An arginine on one helix of the target, a tetratricopeptide repeat protein, meets loops from both chains of the antibody Fv examined here. All structures are computed, and every statement about binding is a prediction from a modeled interface rather than a measurement.

Target sequence: MYQESLKISKELGDRSGIVRTLWQMGQIFQEKGNYKEALRCYHNASAIFYELDLPYKDLAGRLIAALKEEIGDALFDKYYEEVTADE

Starting Fv: VH: EVQLLESGPELVRLGASVKVSCKASGYNFTDGMMYWVKQSHGKSLEWIGYIVPEIEITSYNQKFKGKATLTVDKSSSTAFMHLNSLTSEDSAVYYCARSNSHTMSKPDEIYWGQGTSVTVSS VL: DIVMTQAAPSVPVTPGESVSISCRSSKSVVDSDGYNDLYWFLQRPGQSPQLLIYRASNRASGVPDRFSGSGSGTAFTLRISKVEAEDVGVYYCMQGKYAPHTFGGGTKLDVK

Here is the predicted structure of the unmutated complex.
């Protein structure tokens, strides 16, 4: 438990720059109407939060849900399948 | 007790910049989110954006993109808002507000600074 | 942006009376969890805002039980029973579901 917590804290520190970049890029893409790449950015940031069981996964989840509401279920599901297929 | 102490009033010239500070105490600064809010004289409140201090991710109201930049200094538990290219429309009281929530929309505790008056002289 | 409308800019009231303040959103503020992301703040004269009600109907810590919130979706009400002189100020609703978060124009409670 304690050793696992220390490992998670270090991993977040190592990846914080990546997450910050993904967050900023995603918002820029969304602003420009590139919703697929916005979703990819948010999905990748969310994956890091889920891997580390961090509370920011909830923040990412709300952002992704808001994107789905903005573009509609059909287009969102299409982009989500494309983004996750590339993994 | 949670306390947010903002920097004092600013009188600045057209076209200049200003940096407002928000010193936090009484909680773990990296826990939760910090919001910034503008209140023009006699008008309602407008969200400027937020910063998550732990990982320094930000989001901005589109209206304030290019105008405001949000940063933190974790070692001093201080949040900052930088406003550039000031015009008379930027004259307002600016608040920092801390939410205990890790989401944009579900706080059950929000604490506000006392406000920083920014006056842009023509 | 989501428009939050408080139709009454001012409401006069006598201490001991009850008052209701209305707030409407241009779009439903029910989030994916089923909660109404609707908040009420009080700004007393010369002070910063303070949270009164979160998620439409929950009182924030330290808020007297004479304050209550109700409503769902697009229509919300803040009720203040047995108004006291200290309740003077401007009441704002805010939605937290959509970015940017948006506030109503405020309703001034003028306690006589």
């Amino acid at each position: 438990m304690y050793q696992e917590s220390l490992k998670i804290s270090k991993e977040l520190g190592d990846r914080s720059g990546i997450v910050r970049t993904l967050w900023q890029m995603g918002q820029i893409f969304q602003e420009k109407g590139n919703y697929k790449e916005a979703l990819r950015c948010y999905h990748n940031a969310s994956a890091i939060f889920y891997e580390l069981d961090l509370p920011y996964k909830d923040l990412a989840g709300r952002l992704i849900a808001a994107l789905k509401e903005e573009i509609g279920d059909a287009l969102f599901d299409k982009y989500y399948e494309e983004v996750t297929a590339d993994e | 007790e949670v306390q947010l102490l903002e920097s004092g009033p600013e009188l600045v010239r057209l076209g200049a910049s200003v940096k407002v500070s928000c010193k936090a105490s009484g909680y773990n600064f990296t826990d939760g989110m910090m919001y910034w809010v503008k209140q023009s004289h006699g008008k309602s409140l407008e969200w400027i954006g937020y910063i998550v201090p732990e990982i320094e991710i930000t989001s901005y109201n589109q209206k304030f993109k290019g105008k405001a930049t949000l940063t933190v200094d974790k070692s001093s538990s201080t949040a900052f808002m930088h406003l550039n290219s000031l015009t008379s429309e930027d004259s307002a009281v600016y608040y920092c507000a801390r939410s205990n929530s890790h989401t944009m929309s579900k706080p059950d505790e929000i604490y506000w600074g006392q406000g920083t008056s920014v006056t842009v002289s023509s | 942006d989501i428009v939050m409308t408080q139709a009454a800019p001012s409401v006069p009231v006598t201490p001991g009376e009850s008052v209701s303040i209305s707030c409407r959103s241009s779009k439903s503020v029910v989030d994916s969890d089923g909660y109404n992301d609707l908040y009420w703040f009080l700004q007393r004269p010369g002070q910063s805002p303070q949270l009164l009600i979160y998620r439409a109907s929950n009182r924030a810590s330290g808020v007297p039980d004479r304050f209550s919130g109700s409503g769902s979706g697009t229509a919300f009400t803040l009720r203040i029973s047995k108004v006291e002189a200290e309740d003077v100020g401007v009441y704002y609703c805010m939605q937290g579901k959509y970015a940017p978060h948006t506030f109503g124009g405020g309703t001034k409670l003028d306690v006589k």

Numbering is sequential along each chain. Binder residues are marked HC (heavy chain) or LC (light chain), and unmarked residues are the target's. At the start, CDR-H2 covers a largely nonpolar patch of L12, F49 and Y56, while CDR-H3 and CDR-L1 approach the arginine, R62. Each step is compared with the template, the best design up to that point.

## Step 1: HC 55 and 58

Swap in HC I55T + HC T58W and the Fv ends up a much weaker predicted binder. In the template, HC I55 rests against L12, F49 and Y56, and HC T58 hydrogen-bonds to Q24 and Q27. The mutant cannot be placed reliably, so its contacts are unknown. Lost nonpolar surface at HC 55 and added bulk at HC 58 are both plausible causes.

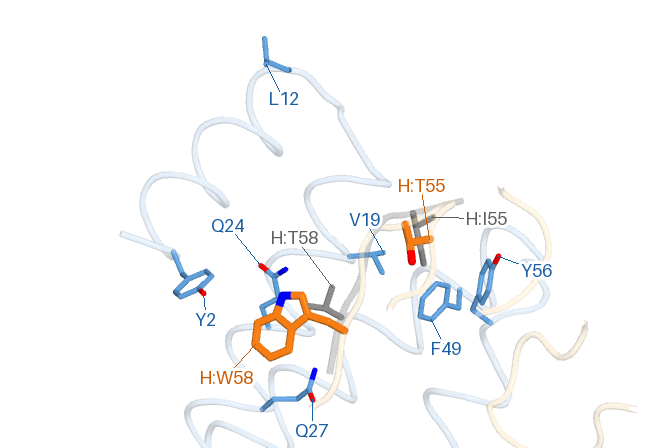
HC I55T + HC T58W with target residues including L12, Q24, Q27, F49 and Y56 (old side chains gray, new ones orange, target blue). These views use one predicted model apiece and draw its polar contacts as dashes; some don't hold up in repeat predictions, and the text doesn't count them.

## Step 2: HC 55 and 103

When HC I55L + HC T103S is modeled, the complex is stabilized, and this design becomes the template. HC L55 keeps the contacts with L12, F49 and Y56 and the backbone hydrogen bond to R20. In CDR-H3, HC S103 still touches D58 but leaves R62, and HC Q62 loses its hydrogen bond to E31. Leucine may fit the patch better, but the contacts do not explain the gain.

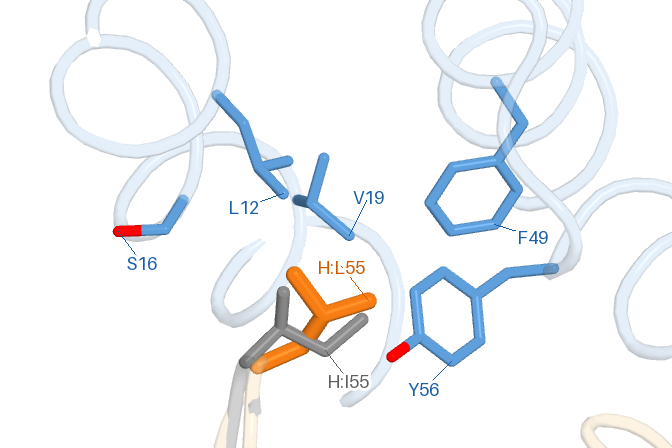
HC I55L with target L12, S16, V19, F49 and Y56.

## Step 3: HC 55 and 105

Calculations indicate that HC L55G + HC S105G strongly disfavors complex formation. No trustworthy binding mode emerges. The glycines remove the leucine from the nonpolar patch and a serine that hydrogen-bonds to R62, and they may also loosen CDR-H2 and CDR-H3. The template stands.

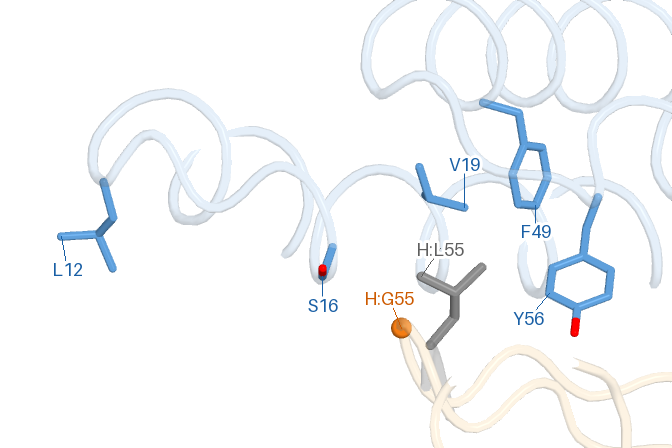
HC L55G with target L12, S16, V19, F49 and Y56.

## Step 4: HC 52 and LC 98

In the computational screen, HC V52T + LC Y98R is predicted to leave binding about the same, and it is not kept. Threonine resembles valine in shape and retains the contact with Y56. In CDR-L3, LC R98 turns a simple contact with E69 into a salt bridge and reaches A66. It also brings positive charge near R62, so attraction and repulsion may cancel.

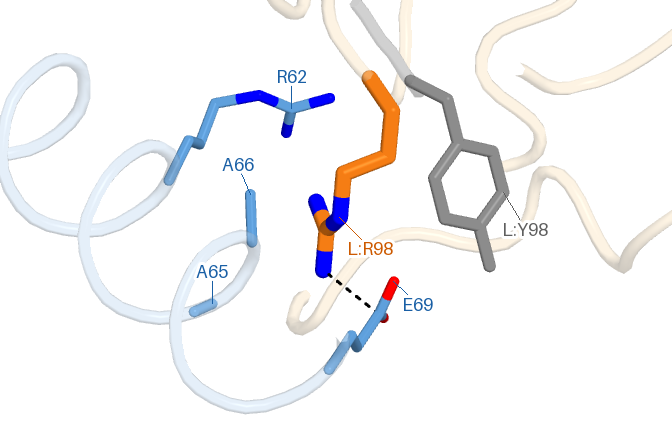
LC Y98R with target R62, A65, A66 and E69.

## Step 5: HC 33 and LC 96

The predicted binding verdict for HC M33L + LC G96T is an improvement, and both enter the template. In CDR-H1, HC M33 only grazes L59, whereas leucine settles against it. LC G96 is similarly marginal at R62, while LC T96 makes a backbone hydrogen bond to it. HC M104 takes over P55 and Y56 from HC H102, and HC S59 loses its bond to Q27. Either mutation could account for the gain.

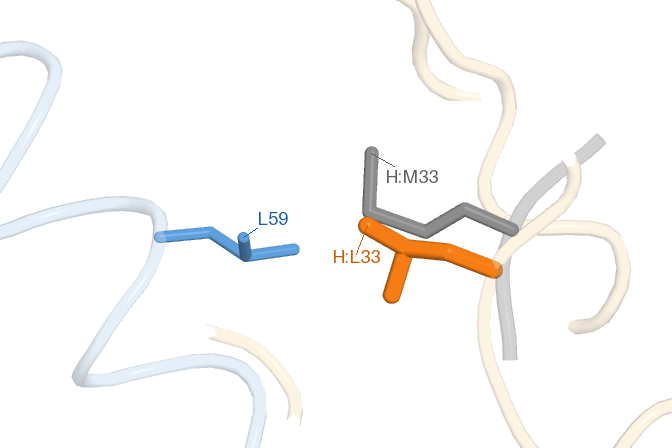
HC M33L with target L59.

## Step 6: HC 50 and 56

With HC Y50V + HC E56W swapped in, predicted binding is far weaker. HC Y50 lies against L59, but the shorter valine makes no lasting contact, and HC L33 loses L59 too. Tryptophan leans on R20, which the glutamate only brushed, while HC L57's precursor isoleucine lets go of it. Uncovering L59 is a likely cost, and the pair is dropped.

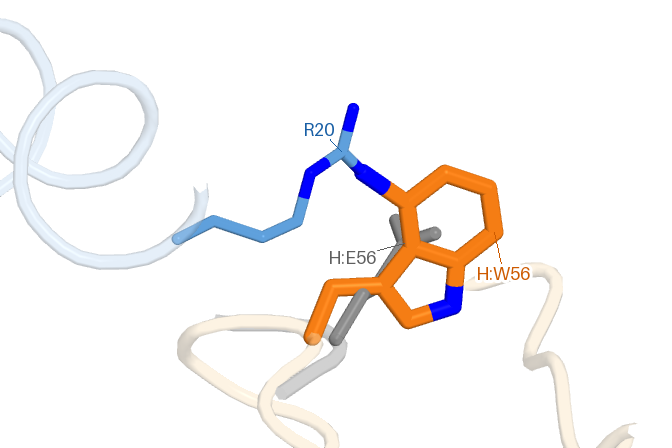
HC E56W with target R20.

## Step 7: LC 98 and 99

Modeling LC Y98F + LC A99L leaves the complex essentially unaffected, so the template is retained. Phenylalanine gives up the tyrosine's faint contacts with R62 and E69. Leucine reaches R62, L63 and A66, where alanine had no stable contact. The changes may offset each other, or this edge of the site may contribute little.

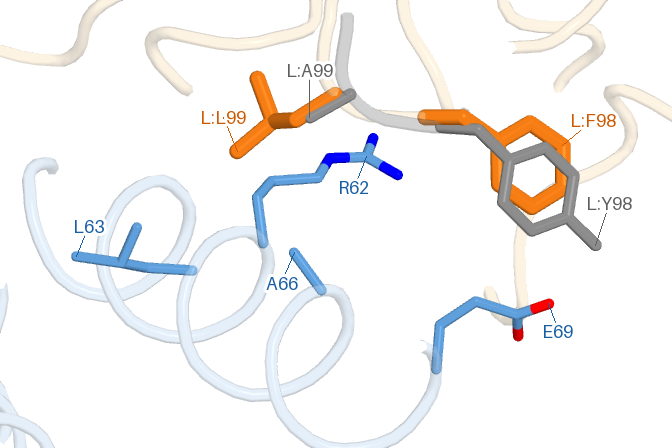
LC Y98F + LC A99L with target R62, L63, A66 and E69.

## Step 8: HC 50 and 55

The calculations show HC Y50F + HC L55I strongly disfavoring the complex. Phenylalanine still meets L59, although HC L33 no longer does. Isoleucine keeps F49 and Y56 but loses S16 and the backbone bond to R20. A preference for leucine would agree with step 2, yet the missing tyrosine hydroxyl could also matter. Neither mutation is kept.

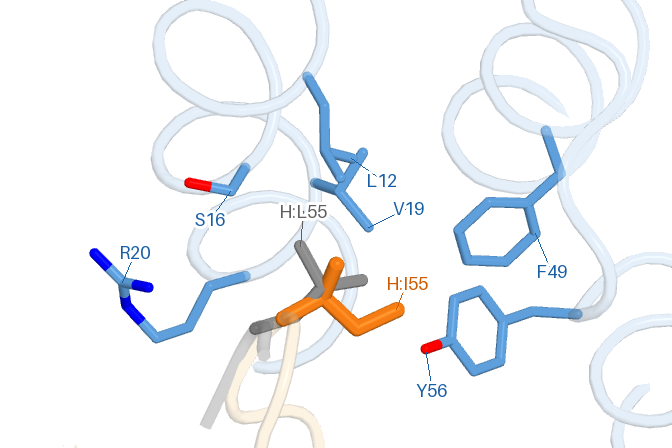
HC L55I with target L12, S16, V19, R20, F49 and Y56.

## Step 9: HC 55 and LC 37

HC L55Y + LC D37E is predicted to weaken binding greatly and is set aside. Tyrosine keeps S16, F49 and Y56 and adds V19, but the backbone bond to R20 disappears. HC E54 also loses its hydrogen bond to Y56, which now bonds to the CDR-H1 backbone, suggesting that the ring shifts the fit. In CDR-L1, glutamate preserves the salt bridge to R62, though its extra length may carry a cost.

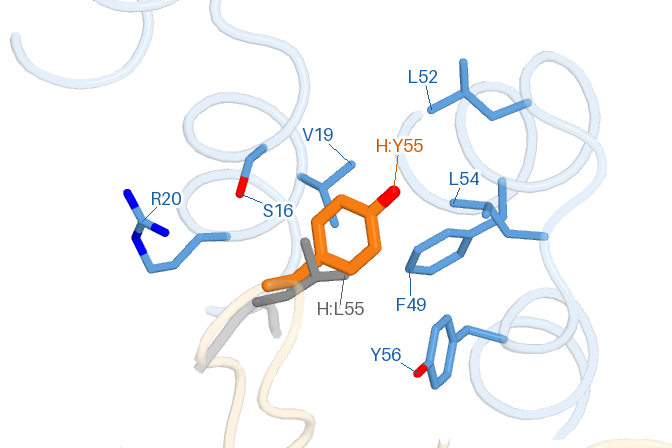
HC L55Y with target residues including S16, V19, R20, F49 and Y56.

## Step 10: HC 57 and 105

For HC I57L + HC S105P, the computed verdict is improved binding, and the template takes up both. Leucine lies against R20 and W23, as isoleucine did. Proline gives up the serine's hydrogen bond to D58 but stays against D58 and R62. HC S101 gains P55, while LC K97 loses a backbone bond to R62. Proline may stiffen CDR-H3 in a suitable shape, although its effect is not isolated.

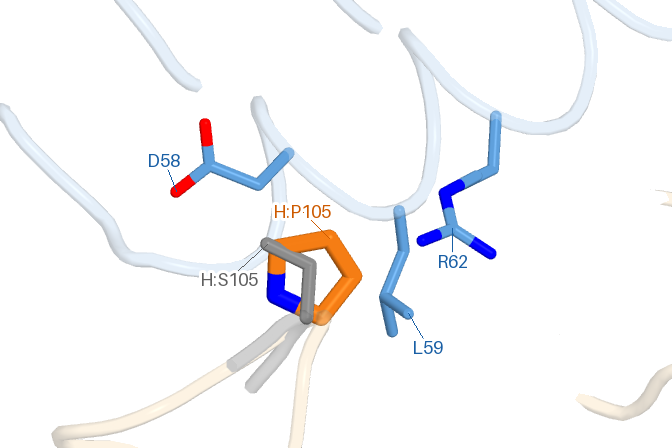
HC S105P with target D58, L59 and R62.

## Step 11: HC 54 and 56

Swap in HC E54M + HC E56Y and the expected result is a far weaker binder. HC E54 touches L12 and hydrogen-bonds to Y56, whereas methionine keeps only a nonpolar contact with Y56. Tyrosine gains R20, but neighboring HC L55 loses F49 and its backbone bond to R20. CDR-H2 appears less well seated, and the template is unchanged.

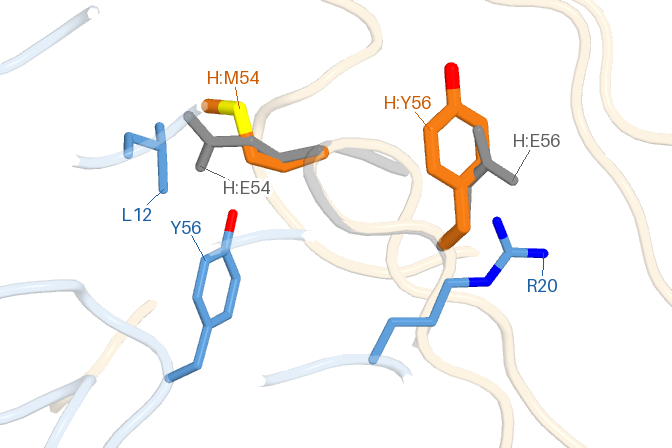
HC E54M + HC E56Y with target L12, R20 and Y56.

## Step 12: HC 56 and LC 27

When HC E56Q + LC K27R is modeled, the complex is about as stable as the template, which stays. Glutamine remains on the fringe of R20, and arginine reproduces the lysine's salt bridge from CDR-L1 to E69. The charge at HC 56 therefore seems dispensable, at least when the replacement is polar and similar in size.

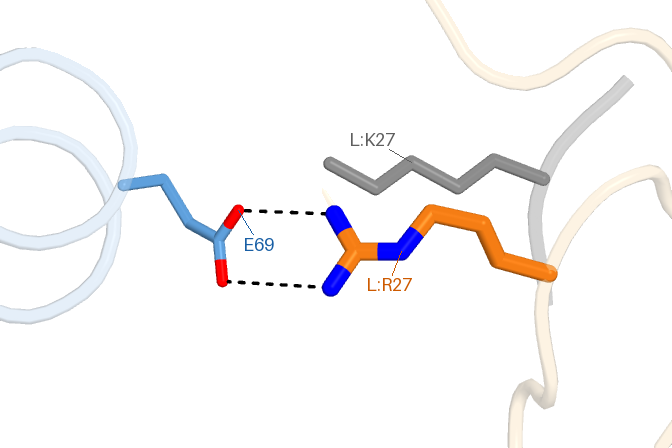
LC K27R with target E69.

## Step 13: HC 56 and LC 37

Calculations indicate that HC E56L + LC D37E heavily disfavors binding, and it is discarded. The direct contacts do not explain this, since leucine still skims R20 and glutamate still pairs with R62. Elsewhere, HC L55 loses S16, and HC S101 and HC M104 lose P55. LC D37E also appears in step 9, which casts suspicion on the longer acid without isolating it.

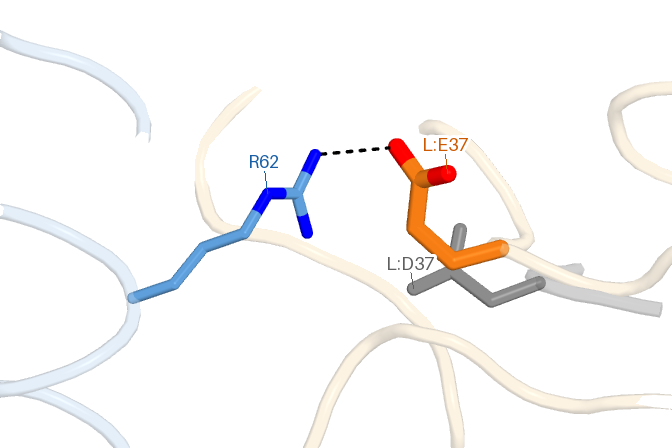
LC D37E with target R62.

## Step 14: HC 50 and LC 37

In the screen, HC Y50L + LC D37Y is predicted to weaken binding sharply. Neither new side chain holds a contact with the target, so the ring against L59 and the salt bridge to R62 are lost together. HC L33 also leaves L59, as it does with every replacement tried at HC 50, which suggests that the tyrosine helps position it. The template stands.

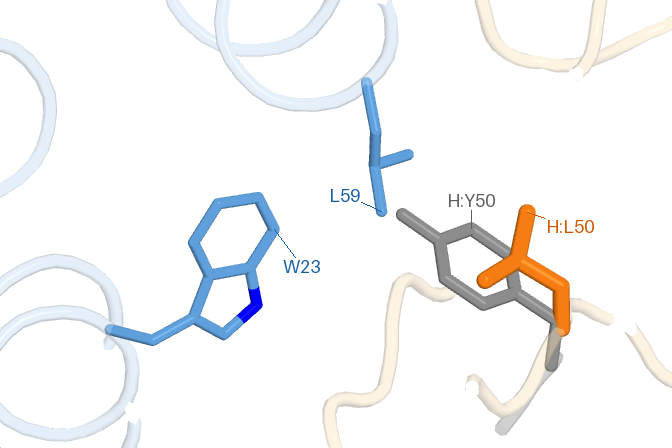
HC Y50L with target W23 and L59.

## Step 15: HC 54 and LC 37

The predicted verdict on HC E54I + LC D37N is much worse binding, and neither is adopted. Isoleucine touches Y56 but loses L12 and the glutamate's hydrogen bond. Neutral asparagine cannot form the salt bridge and scarcely reaches R62. HC Y50 also leaves L59, and new contacts with V19, E31 and Y56 apparently do not compensate.

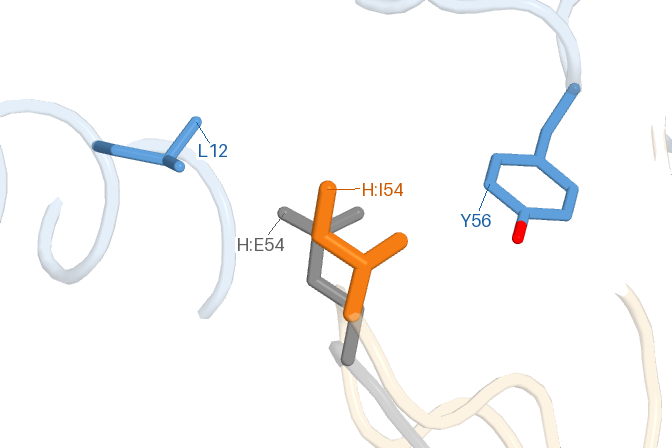
HC E54I with target L12 and Y56.

## The resulting design

The best design comes from step 10 and carries HC M33L + HC I55L + HC I57L + HC T103S + HC S105P + LC G96T. Its interface is modeled with confidence, and it is predicted to bind far better than the starting Fv.

Final Fv: VH: EVQLLESGPELVRLGASVKVSCKASGYNFTDGLMYWVKQSHGKSLEWIGYIVPELELTSYNQKFKGKATLTVDKSSSTAFMHLNSLTSEDSAVYYCARSNSHSMPKPDEIYWGQGTSVTVSS VL: DIVMTQAAPSVPVTPGESVSISCRSSKSVVDSDGYNDLYWFLQRPGQSPQLLIYRASNRASGVPDRFSGSGSGTAFTLRISKVEAEDVGVYYCMQTKYAPHTFGGGTKLDVK

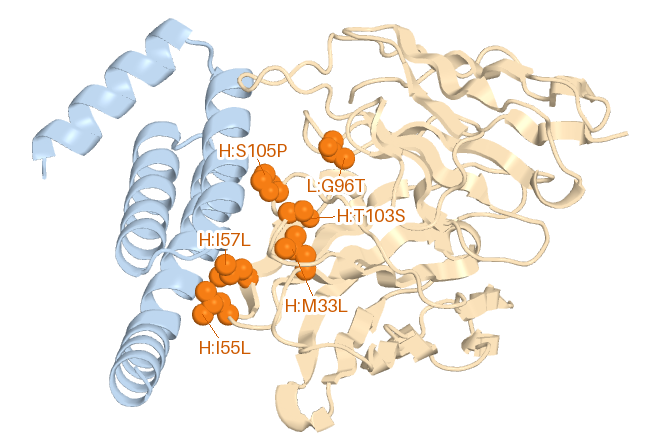
The whole final complex, with the target pale blue, the binder pale orange and side chains that differ from the start as orange spheres.

Because the mutations come in pairs, preferences at single positions are inferences. The predictions favor medium-sized nonpolar side chains over the target's nonpolar surface: leucine at HC 55 for L12, F49 and Y56, at HC 57 for R20 and W23, and at HC 33 beside HC Y50 for L59. They favor glutamate at HC 54 for its hydrogen bond to Y56. Around R62, they favor aspartates at LC 31 (never varied) and LC 37, proline at HC 105, and threonine with its backbone bond at LC 96. HC 52, LC 27, LC 98 and LC 99 appear more tolerant.

The predictions argue against small, β-branched or aromatic residues at HC 55, and against nonpolar or aromatic replacements at HC 54 and HC 56. They also argue against altering HC Y50 or LC D37, since even conservative changes there appear only in designs predicted to bind far worse.